The starting design is an 81-residue helical minibinder set against the endolytic peptidoglycan transglycosylase RlpA from Alphaproteobacteria.

Target sequence, possibly a single domain: MVSTAQAQSGKASWYASGHRTASGERFNPNGLTAAHRSLPFGTRVRVTNESNGRSVVVRINDRGPFAHGRIIDLARGAGRAIGMNGVARVAVAVVD

Starting binder: SRYRRRLLQRVRRLSPANKQAIRNAARQAGVDGVDDWSDEDLFDALNYFADHGASQYSSSFSPAMDRAIRDFRRFRDALDQ

Backbone model:
């Protein structure tokens, strides 16, 4: 069981390629979804871009990233919603 | 999902050497705790590397890892047909 995670800060990137996410659903690059290493699929998290204060709520439907210091990868639509140009520092918090 | 389940079953059948190659690739990418991974963790990592490759990091994957990625991509593509 994955307990409700405390707010987590780290680097995020975004992606627009792939056919299916790790959960098995079709990947929609314009969707409000994200990849996370351990949160259960279906978990909703608020992702806040620390450089501009913008936030978006995404649903976890994918796994990764597998890279030092990166805590979440956003579908392109979610990255655009918080004004990402590339890698950004974000805060991630589970929402009910 | 049936898609995820079929891919996971293929990962469970990988040799110990191939599973170690996946752990080594993740360790090189800076991931901690790889020696404690389940087969599901190995699947998630292999799937990630198949989508993103080694280009975000230094150096190439091992030959075993390159083969694992290539074979995994081919299997995924077949399931999507």
């Amino acid at each position: 069981m994955v307990s409700t995670a405390q707010a987590q800060s780290g680097k995020a990137s975004w992606y627009a390629s792939g056919h299916r996410t790790a959960s098995g659903e079709r990947f929609n690059p314009n969707g409000l979804t994200a990849a996370h290493r351990s949160l259960p699929f279906g978990t909703r998290v608020r992702v806040t871009n620390e450089s501009n204060g913008r936030s978006v709520v995404v649903r976890i439907n994918d796994r990764g990233p597998f890279a030092h210091g990166r805590i979440i990868d956003l579908a392109r639509g979610a990255g655009r919603a918080i004004g990402m140009n590339g890698v950004a520092r974000v805060a991630v918090a589970v929402v009910d | 999902s049936r898609y995820r389940r079929r891919l996971l079953q293929r990962v469970r059948r990988l040799s110990p050497a191939n599973k170690q190659a996946i752990r080594n690739a993740a360790r090189q990418a800076g991931v901690d705790g790889v020696d404690d991974w389940s087969d599901e963790d190995l699947f998630d990592a292999l799937n990630y590397f198949a989508d993103h490759g080694a280009s975000q990091y230094s150096s190439s994957f091992s030959p075993a890892m390159d083969r694992a990625i290539r074979d995994f991509r081919r299997f995924r593509d077949a399931l999507d047909q």

Every structure here is computed, and each edit's effect is inferred from a model's assessment of the interface, not measured.

The binder sits mostly on target loops. Its V31, W37, D44, A45, Y48 and F49, the last four on helix 3, gather around target F66. Its S1, Y3 and R4 meet the target loop running from R20 to G24, while D44 and D80 pair with target arginines. Each design edits the baseline, the best binder so far. Residues belong to the binder unless marked as the target's.

## Design 1

D44G, A45G, N47S and Y48L all alter helix 3. D44 forms a salt bridge with target R63, A45 touches target F66, N47 grazes target A22, and Y48 lies against target P65 and F66. Should these edits weaken or strengthen the modelled grip?

Prediction: They weaken it greatly.

The binder cannot be placed reliably, so its new contacts are unknown. Two glycines may loosen the helix while removing side chains around target F66.

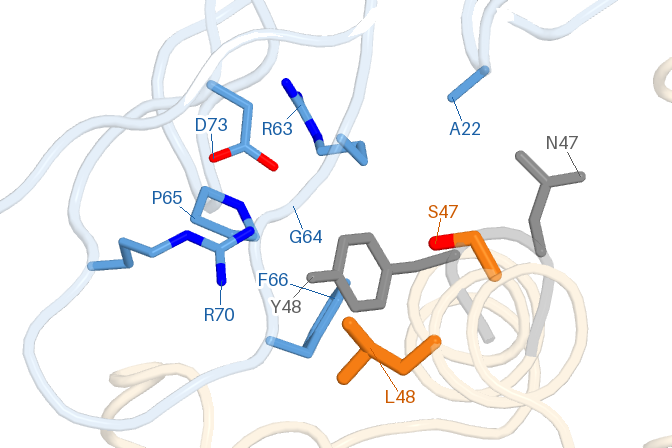
Y48L and N47S overlaid on the earlier pose near target A22, P65 and F66, with old side chains gray, new ones orange and target residues blue. Each close-up shows one of several predicted models, with close polar atoms joined by dashes; the discussion ignores those that don't recur across predictions.

## Design 2

N47I replaces the asparagine grazing target A22, and D80Y removes an acid paired with target R20 and R26. For predicted binding, keep or toss?

Prediction: Toss; binding worsens sharply.

I47 finds no lasting partner. Y80 rests against target R20, but both salt bridges are gone. Losing the charge is a plausible cause, though I47 may contribute.

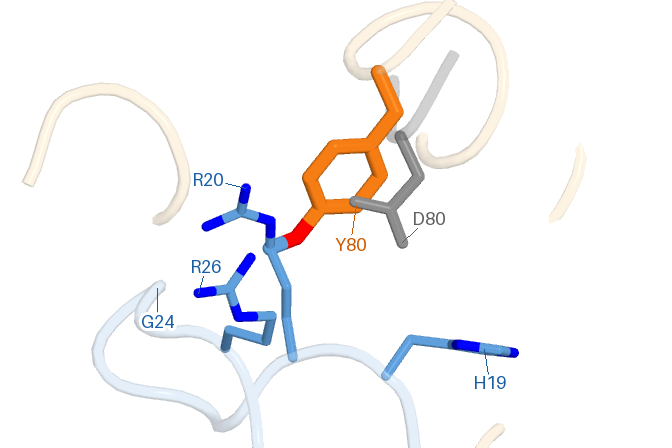
D80Y beside target R20 and R26.

## Design 3

Y3L, R4K, W37F and Y57R span both main patches. Y3 touches target R20 and G24, R4 and Y57 hydrogen-bond to the target backbone at A22 and F66 respectively, and W37 leans on target F66. Would we expect this design to bind less well than the baseline?

Prediction: Yes, far less well.

No dependable arrangement emerges. Even conservative edits may matter: lysine keeps arginine's charge but lacks its broad hydrogen-bonding tip.

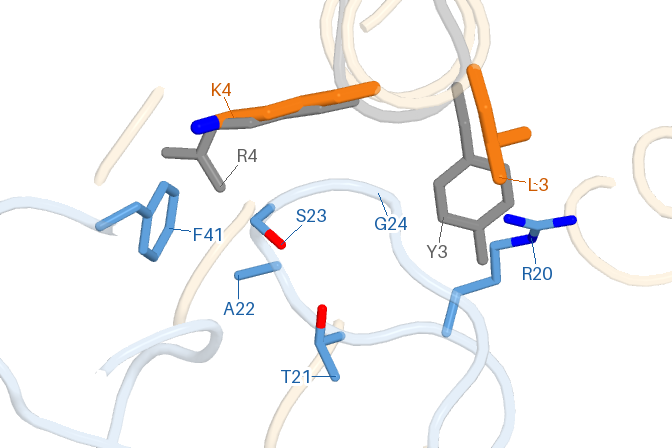
R4K and Y3L near target R20, A22, G24 and F41.

## Design 4

Y48M alone replaces the tyrosine that covers target P65 and F66 and hydrogen-bonds to target R70. Is the modelled binding tighter or looser than the baseline's?

Prediction: Much looser.

This one edit leaves the binder's position uncertain. A flexible methionine probably cannot supply the flat, rigid surface that suits a proline and a phenylalanine.

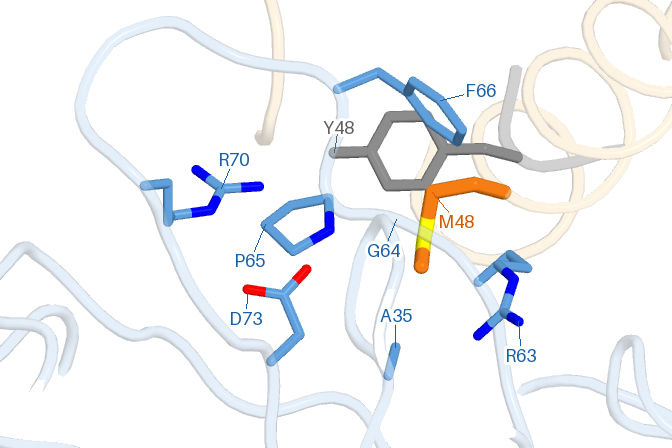
Y48M near target P65, F66 and R70.

## Design 5

F49Y adds a hydroxyl to a ring that rests on target F66. Is predicted binding better, or not?

Prediction: Better, yes. F49Y enters the baseline.

Y49 keeps the ring contact and adds a hydrogen bond to the backbone of target F66. The gain likely comes from acquiring a polar partner without giving up packing.

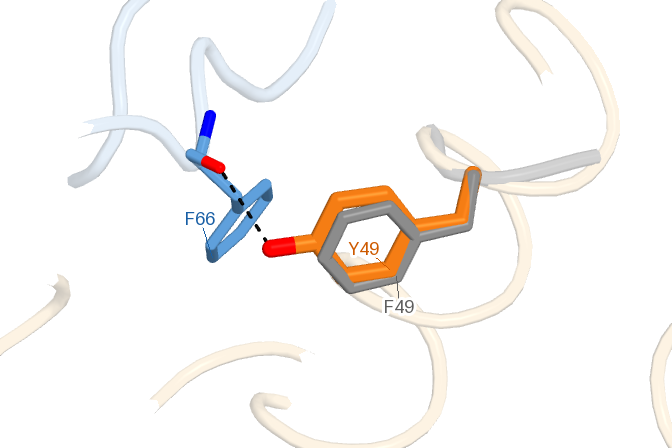
F49Y beside target F66.

## Design 6

N47H changes the residue skimming target A22, and R67A trims a helix 5 arginine with no regular target contact. Do we expect a weaker or a stronger grip?

Prediction: Stronger. Both edits carry forward.

H47 hydrogen-bonds to the backbone of target R20 and settles against target T21 and A22, while R4 gains contact with target S23. A67 remains uninvolved. Histidine's compact, polar ring is the likelier explanation, although neither edit is tested alone.

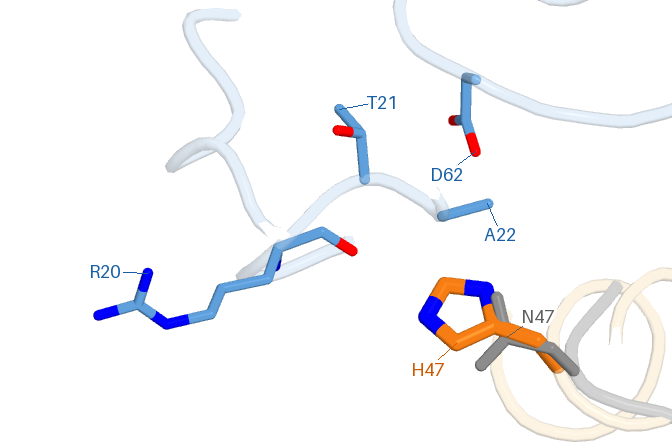
N47H beside target R20, T21 and A22.

## Design 7

D44Q neutralizes the partner of target R63, and Y48N removes the ring lying on target P65 and F66. On computed binding, keep or toss?

Prediction: Toss; binding is far worse.

Q44 still touches target R63 but loses the salt bridge and its contact with target F66. N48 touches target F66 and bonds to the backbone of target R63, giving up target P65 and R70. New hydrogen bonds, here and elsewhere, apparently cannot replace the charge pair and ring.

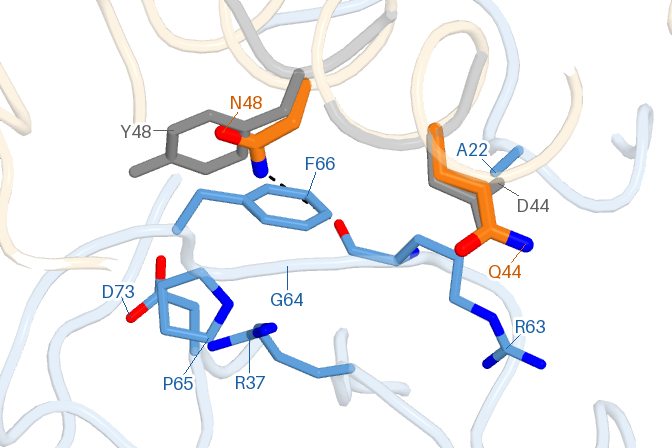
Y48N and D44Q near target R63, P65 and F66.

## Design 8

H47N and Y49F restore the starting residues where the baseline bonds to the backbone of target R20 and F66. A25L and S60G alter positions with no stable target partner. Would this design be expected to bind less well?

Prediction: Yes, by a wide margin.

Both hydrogen bonds disappear, N47 only brushes the target, and D44 leaves target F66. This supports the value of H47 and Y49, although L25 and G60, still out of contact, could disturb the fold.

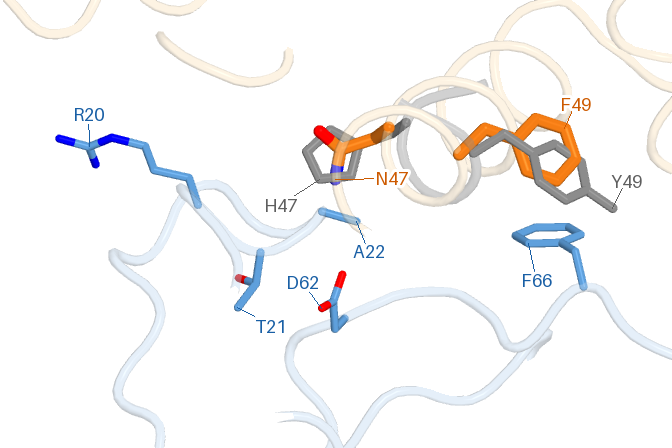
H47N and Y49F near target R20, A22 and F66.

## Design 9

R4K changes the arginine that bonds to the backbone of target A22 and touches target S23 and F41. A45K lengthens a small side chain against target F66. Is the design predicted to be tighter or looser?

Prediction: Far looser.

The modelled complex is too uncertain to read. K45 may crowd a nonpolar patch with a charge, and K4 may fail to reproduce arginine's contacts.

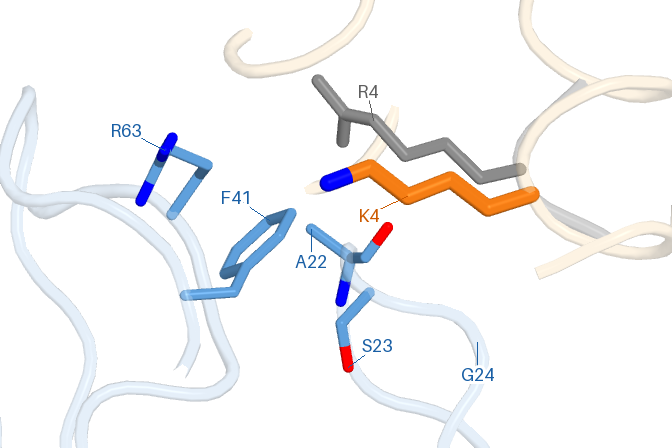
R4K overlaid on the earlier pose near target A22, S23 and F41.

## Design 10

Y3F and R4H alter residues along the target's R20 to G24 loop. D44E extends the acid paired with target R63, and Y48L replaces the ring on target P65 and F66. Does computed binding improve, or not?

Prediction: It does not. It is much worse.

The binder finds no trustworthy placement. Given Y48M, the missing ring is a reasonable suspect, but any of the four edits could contribute.

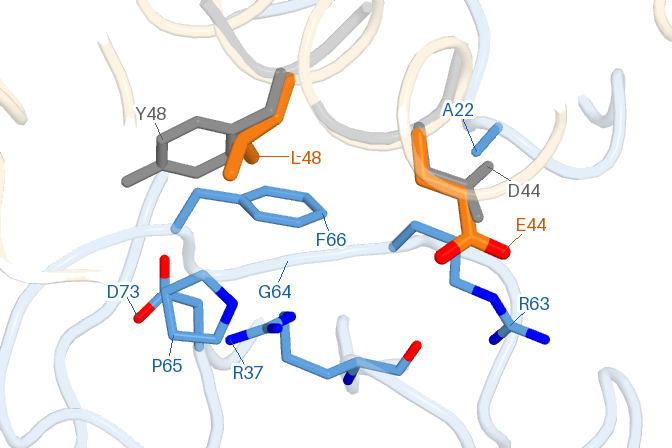
Y48L and D44E overlaid on the earlier pose near target R63, P65 and F66.

## Design 11

D44W puts a bulky ring where aspartate meets target R63 and F66. D51Q changes a residue in faint contact with target S17, G18 and R20. Does the predicted grip weaken or strengthen?

Prediction: It weakens a great deal.

W44 spreads across target A22, F41, R63 and F66, and Q51 touches target G18. However, the salt bridge is lost, and so is R4's bond to target A22. The added bulk seems to displace more useful interactions.

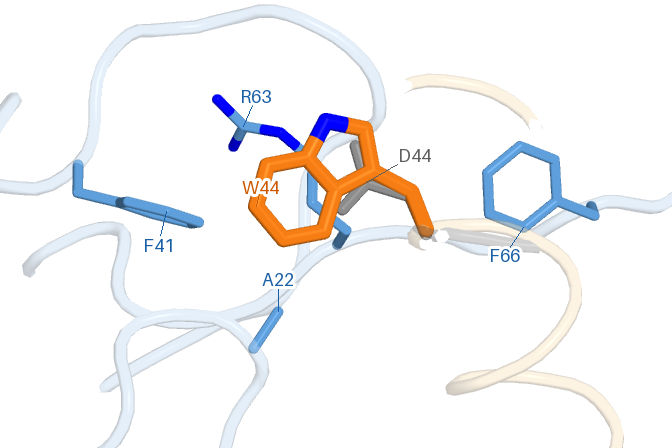
D44W among target A22, F41, R63 and F66.

## Design 12

Y57F removes the hydroxyl from a tyrosine that, in this baseline, touches target A67 and hydrogen-bonds to target R70. For expected binding, keep or toss?

Prediction: Either; binding is essentially unaffected. The baseline retains Y57.

F57 stays against target A67 without the hydrogen bond. That bond appears dispensable, perhaps because target R70 has other partners.

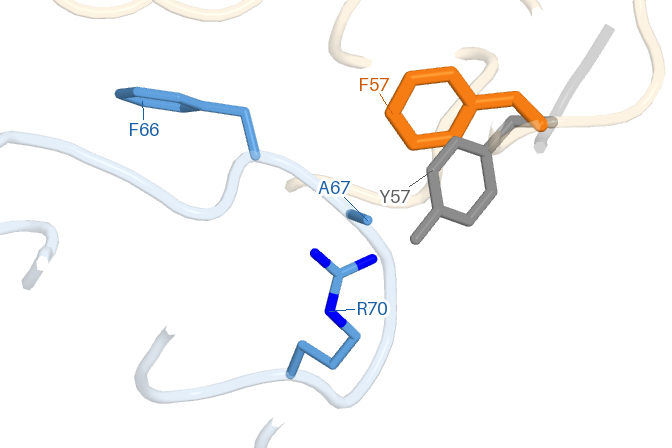
Y57F near target F66, A67 and R70.

## Design 13

Y48F deletes the hydroxyl bonded to target R70 from the ring lying on target P65 and F66. Should we expect it to bind less well than the baseline?

Prediction: No, about as well. The baseline keeps Y48.

F48 loses the bond but preserves the packing. Set beside Y48M, this suggests that the aromatic ring does the important work here.

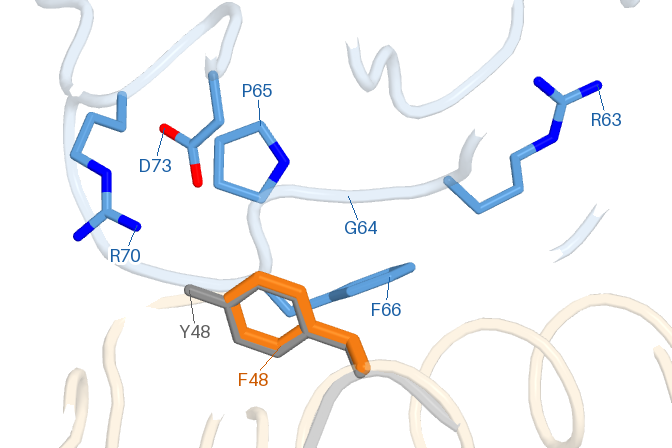
Y48F beside target P65, F66 and R70.

## Design 14

D32Y, A45W, Y49L and Y57L come together. D32 skims target R37, A45 and Y49 meet target F66, and Y57 contacts target A67 and R70. Is the computed binding tighter or looser?

Prediction: Much looser.

Y32 hydrogen-bonds to target R37 and H68, but A29 loses its backbone bond to target H68. W45 touches target F66, while L49 loses contact and L57 hardly reaches it. Disrupted packing around target F66 probably outweighs the new bonds.

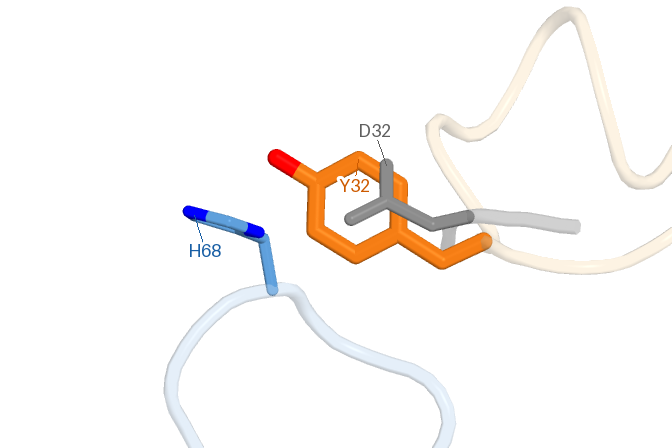
D32Y beside target H68.

## Design 15

S1L and R4E replace residues bonded to the backbone of target S23 and A22. D44L removes the acid at target R63, and A45V enlarges a neighbor of target F66. Is modelled binding better, or not?

Prediction: Not better; far worse.

L1 disengages, and E4 shifts to target G24. L44 touches target R63 without a salt bridge, and V45 stays on target F66 as W37 leaves it. Losses at both patches likely add up.

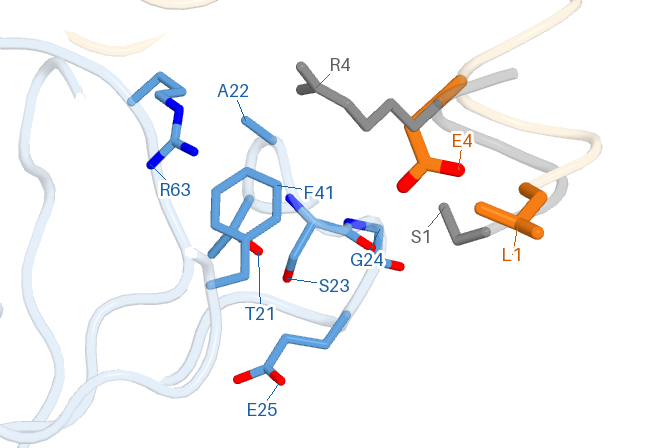
R4E and S1L near target A22, S23 and G24.

## Design 16

R4M, H47E, Y48R and D80A each alter charge. R4 and H47 bond to the backbone of target A22 and R20, Y48 covers target P65 and F66, and D80 pairs with target R20. Should the modelled grip weaken or strengthen?

Prediction: It weakens severely.

There is no reliable geometry to explain why. One possibility is that R48, besides lacking a ring, is repelled by target R63 and R70.

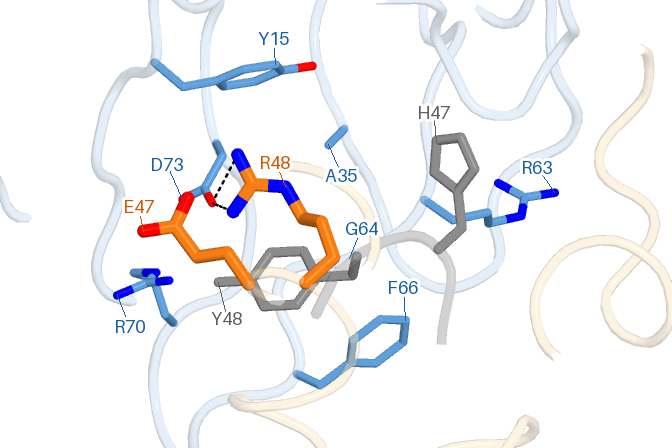
Y48R and H47E with target R63, F66, R70 and D73.

## Design 17

The edits are Y3W, H52R, Q56E and A68V. Y3 touches target R20 and G24, H52 rests on target Y15, Q56 hydrogen-bonds to target R70, and A68 has no consistent target contact. On predicted binding, keep or toss?

Prediction: Keep; binding improves. All four join the baseline.

W3 extends its packing to target A22. R52 retains target Y15, forms salt bridges with target D62 and D73, and bonds to the backbone of target R63. It also nears the like charge of target R70, which E56 now pairs with and may offset. V68 stays out of contact. Better charge matching is a likely reason, though no edit is isolated.

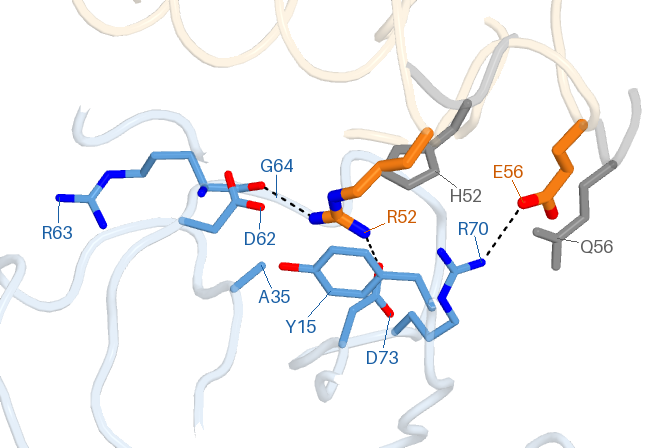
H52R and Q56E among target Y15, D62, R70 and D73.

## Design 18

R4Q, F43M and H47R change three neighbors of target A22, with F43 only just reaching it. R52A shortens the arginine bridging target D62 and D73. Would we expect this design to bind less well?

Prediction: Yes, much less well.

Q4 and R47 keep their bonds to the target backbone, and R47 pairs with target D62, but M43 loses contact and A52 touches only target Y15. D44 also loses its salt bridge. One new charge pair apparently cannot replace this network.

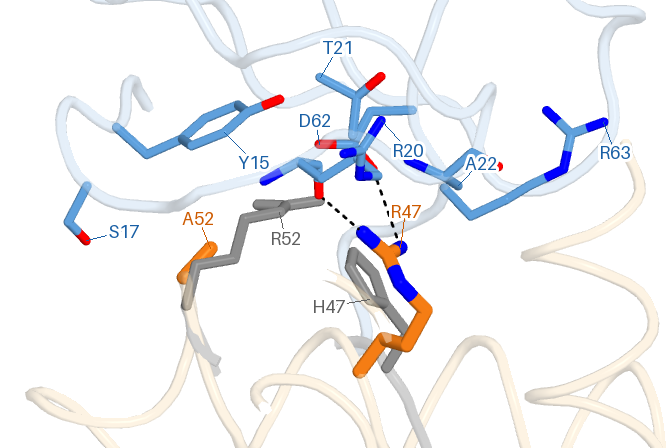
R52A and H47R near target Y15, R20, A22 and D62.

## Design 19

S1N and R4Y replace the residues bonded to target S23 and A22. G30H adds a side chain where glycine brushes target H68, and W37I removes a ring from beside target F66. Is the expected binding tighter or looser?

Prediction: Far looser.

H30 engages target H68, but N1 and Y4 make only glancing contacts and I37 no longer holds target F66. The lost anchors probably cost more than H30 provides.

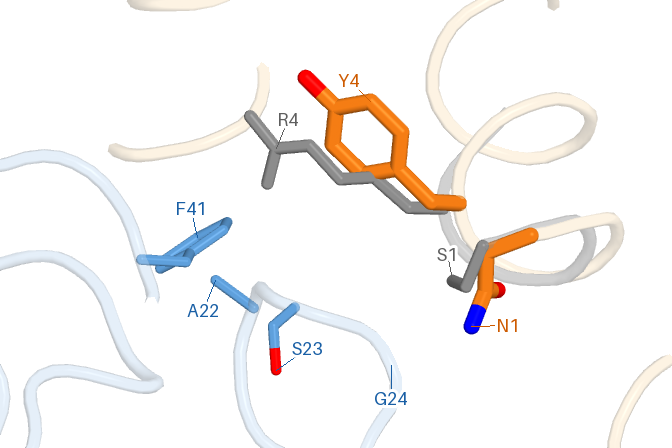
R4Y and S1N near target A22, S23, G24 and F41.

## What the predictions favor

Design 17 is the best overall and is predicted to bind far better than the start, with a confidently modelled interface. It carries Y3W, N47H, F49Y, H52R, Q56E, R67A and A68V.

Final binder: SRWRRRLLQRVRRLSPANKQAIRNAARQAGVDGVDDWSDEDLFDALHYYADRGASEYSSSFSPAMDAVIRDFRRFRDALDQ

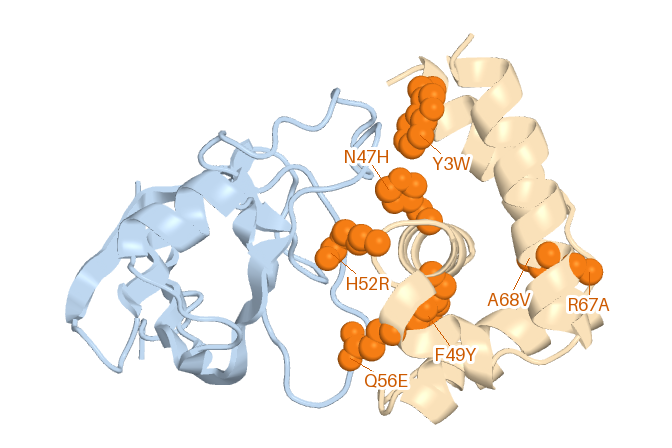
The final complex, with the target pale blue, the binder pale orange and side chains changed from the start as orange spheres.

The predictions favor an aromatic cradle around target F66. The clearest evidence, from single edits, supports tyrosine or phenylalanine at 48 and a tyrosine at 49, whose hydroxyl reaches the target backbone. V31, W37 and a small A45 complete the cradle. The hydroxyl at either 48 or 57 can be spared.

Along the target's R20 to G24 loop, they favor side chains that hydrogen-bond to backbone, as S1, R4 and H47 do, with a large ring at 3. They also favor matched charges: D44 with target R63, R52 with target D62 and D73, E56 with target R70, and D80 with target R20. These preferences come from combined edits, so they are less certain individually.

The predictions argue against losing the ring at 48 and, more tentatively, against replacing R4 or D44, enlarging A45, putting glycines in helix 3, or trading established anchors for extra contact elsewhere.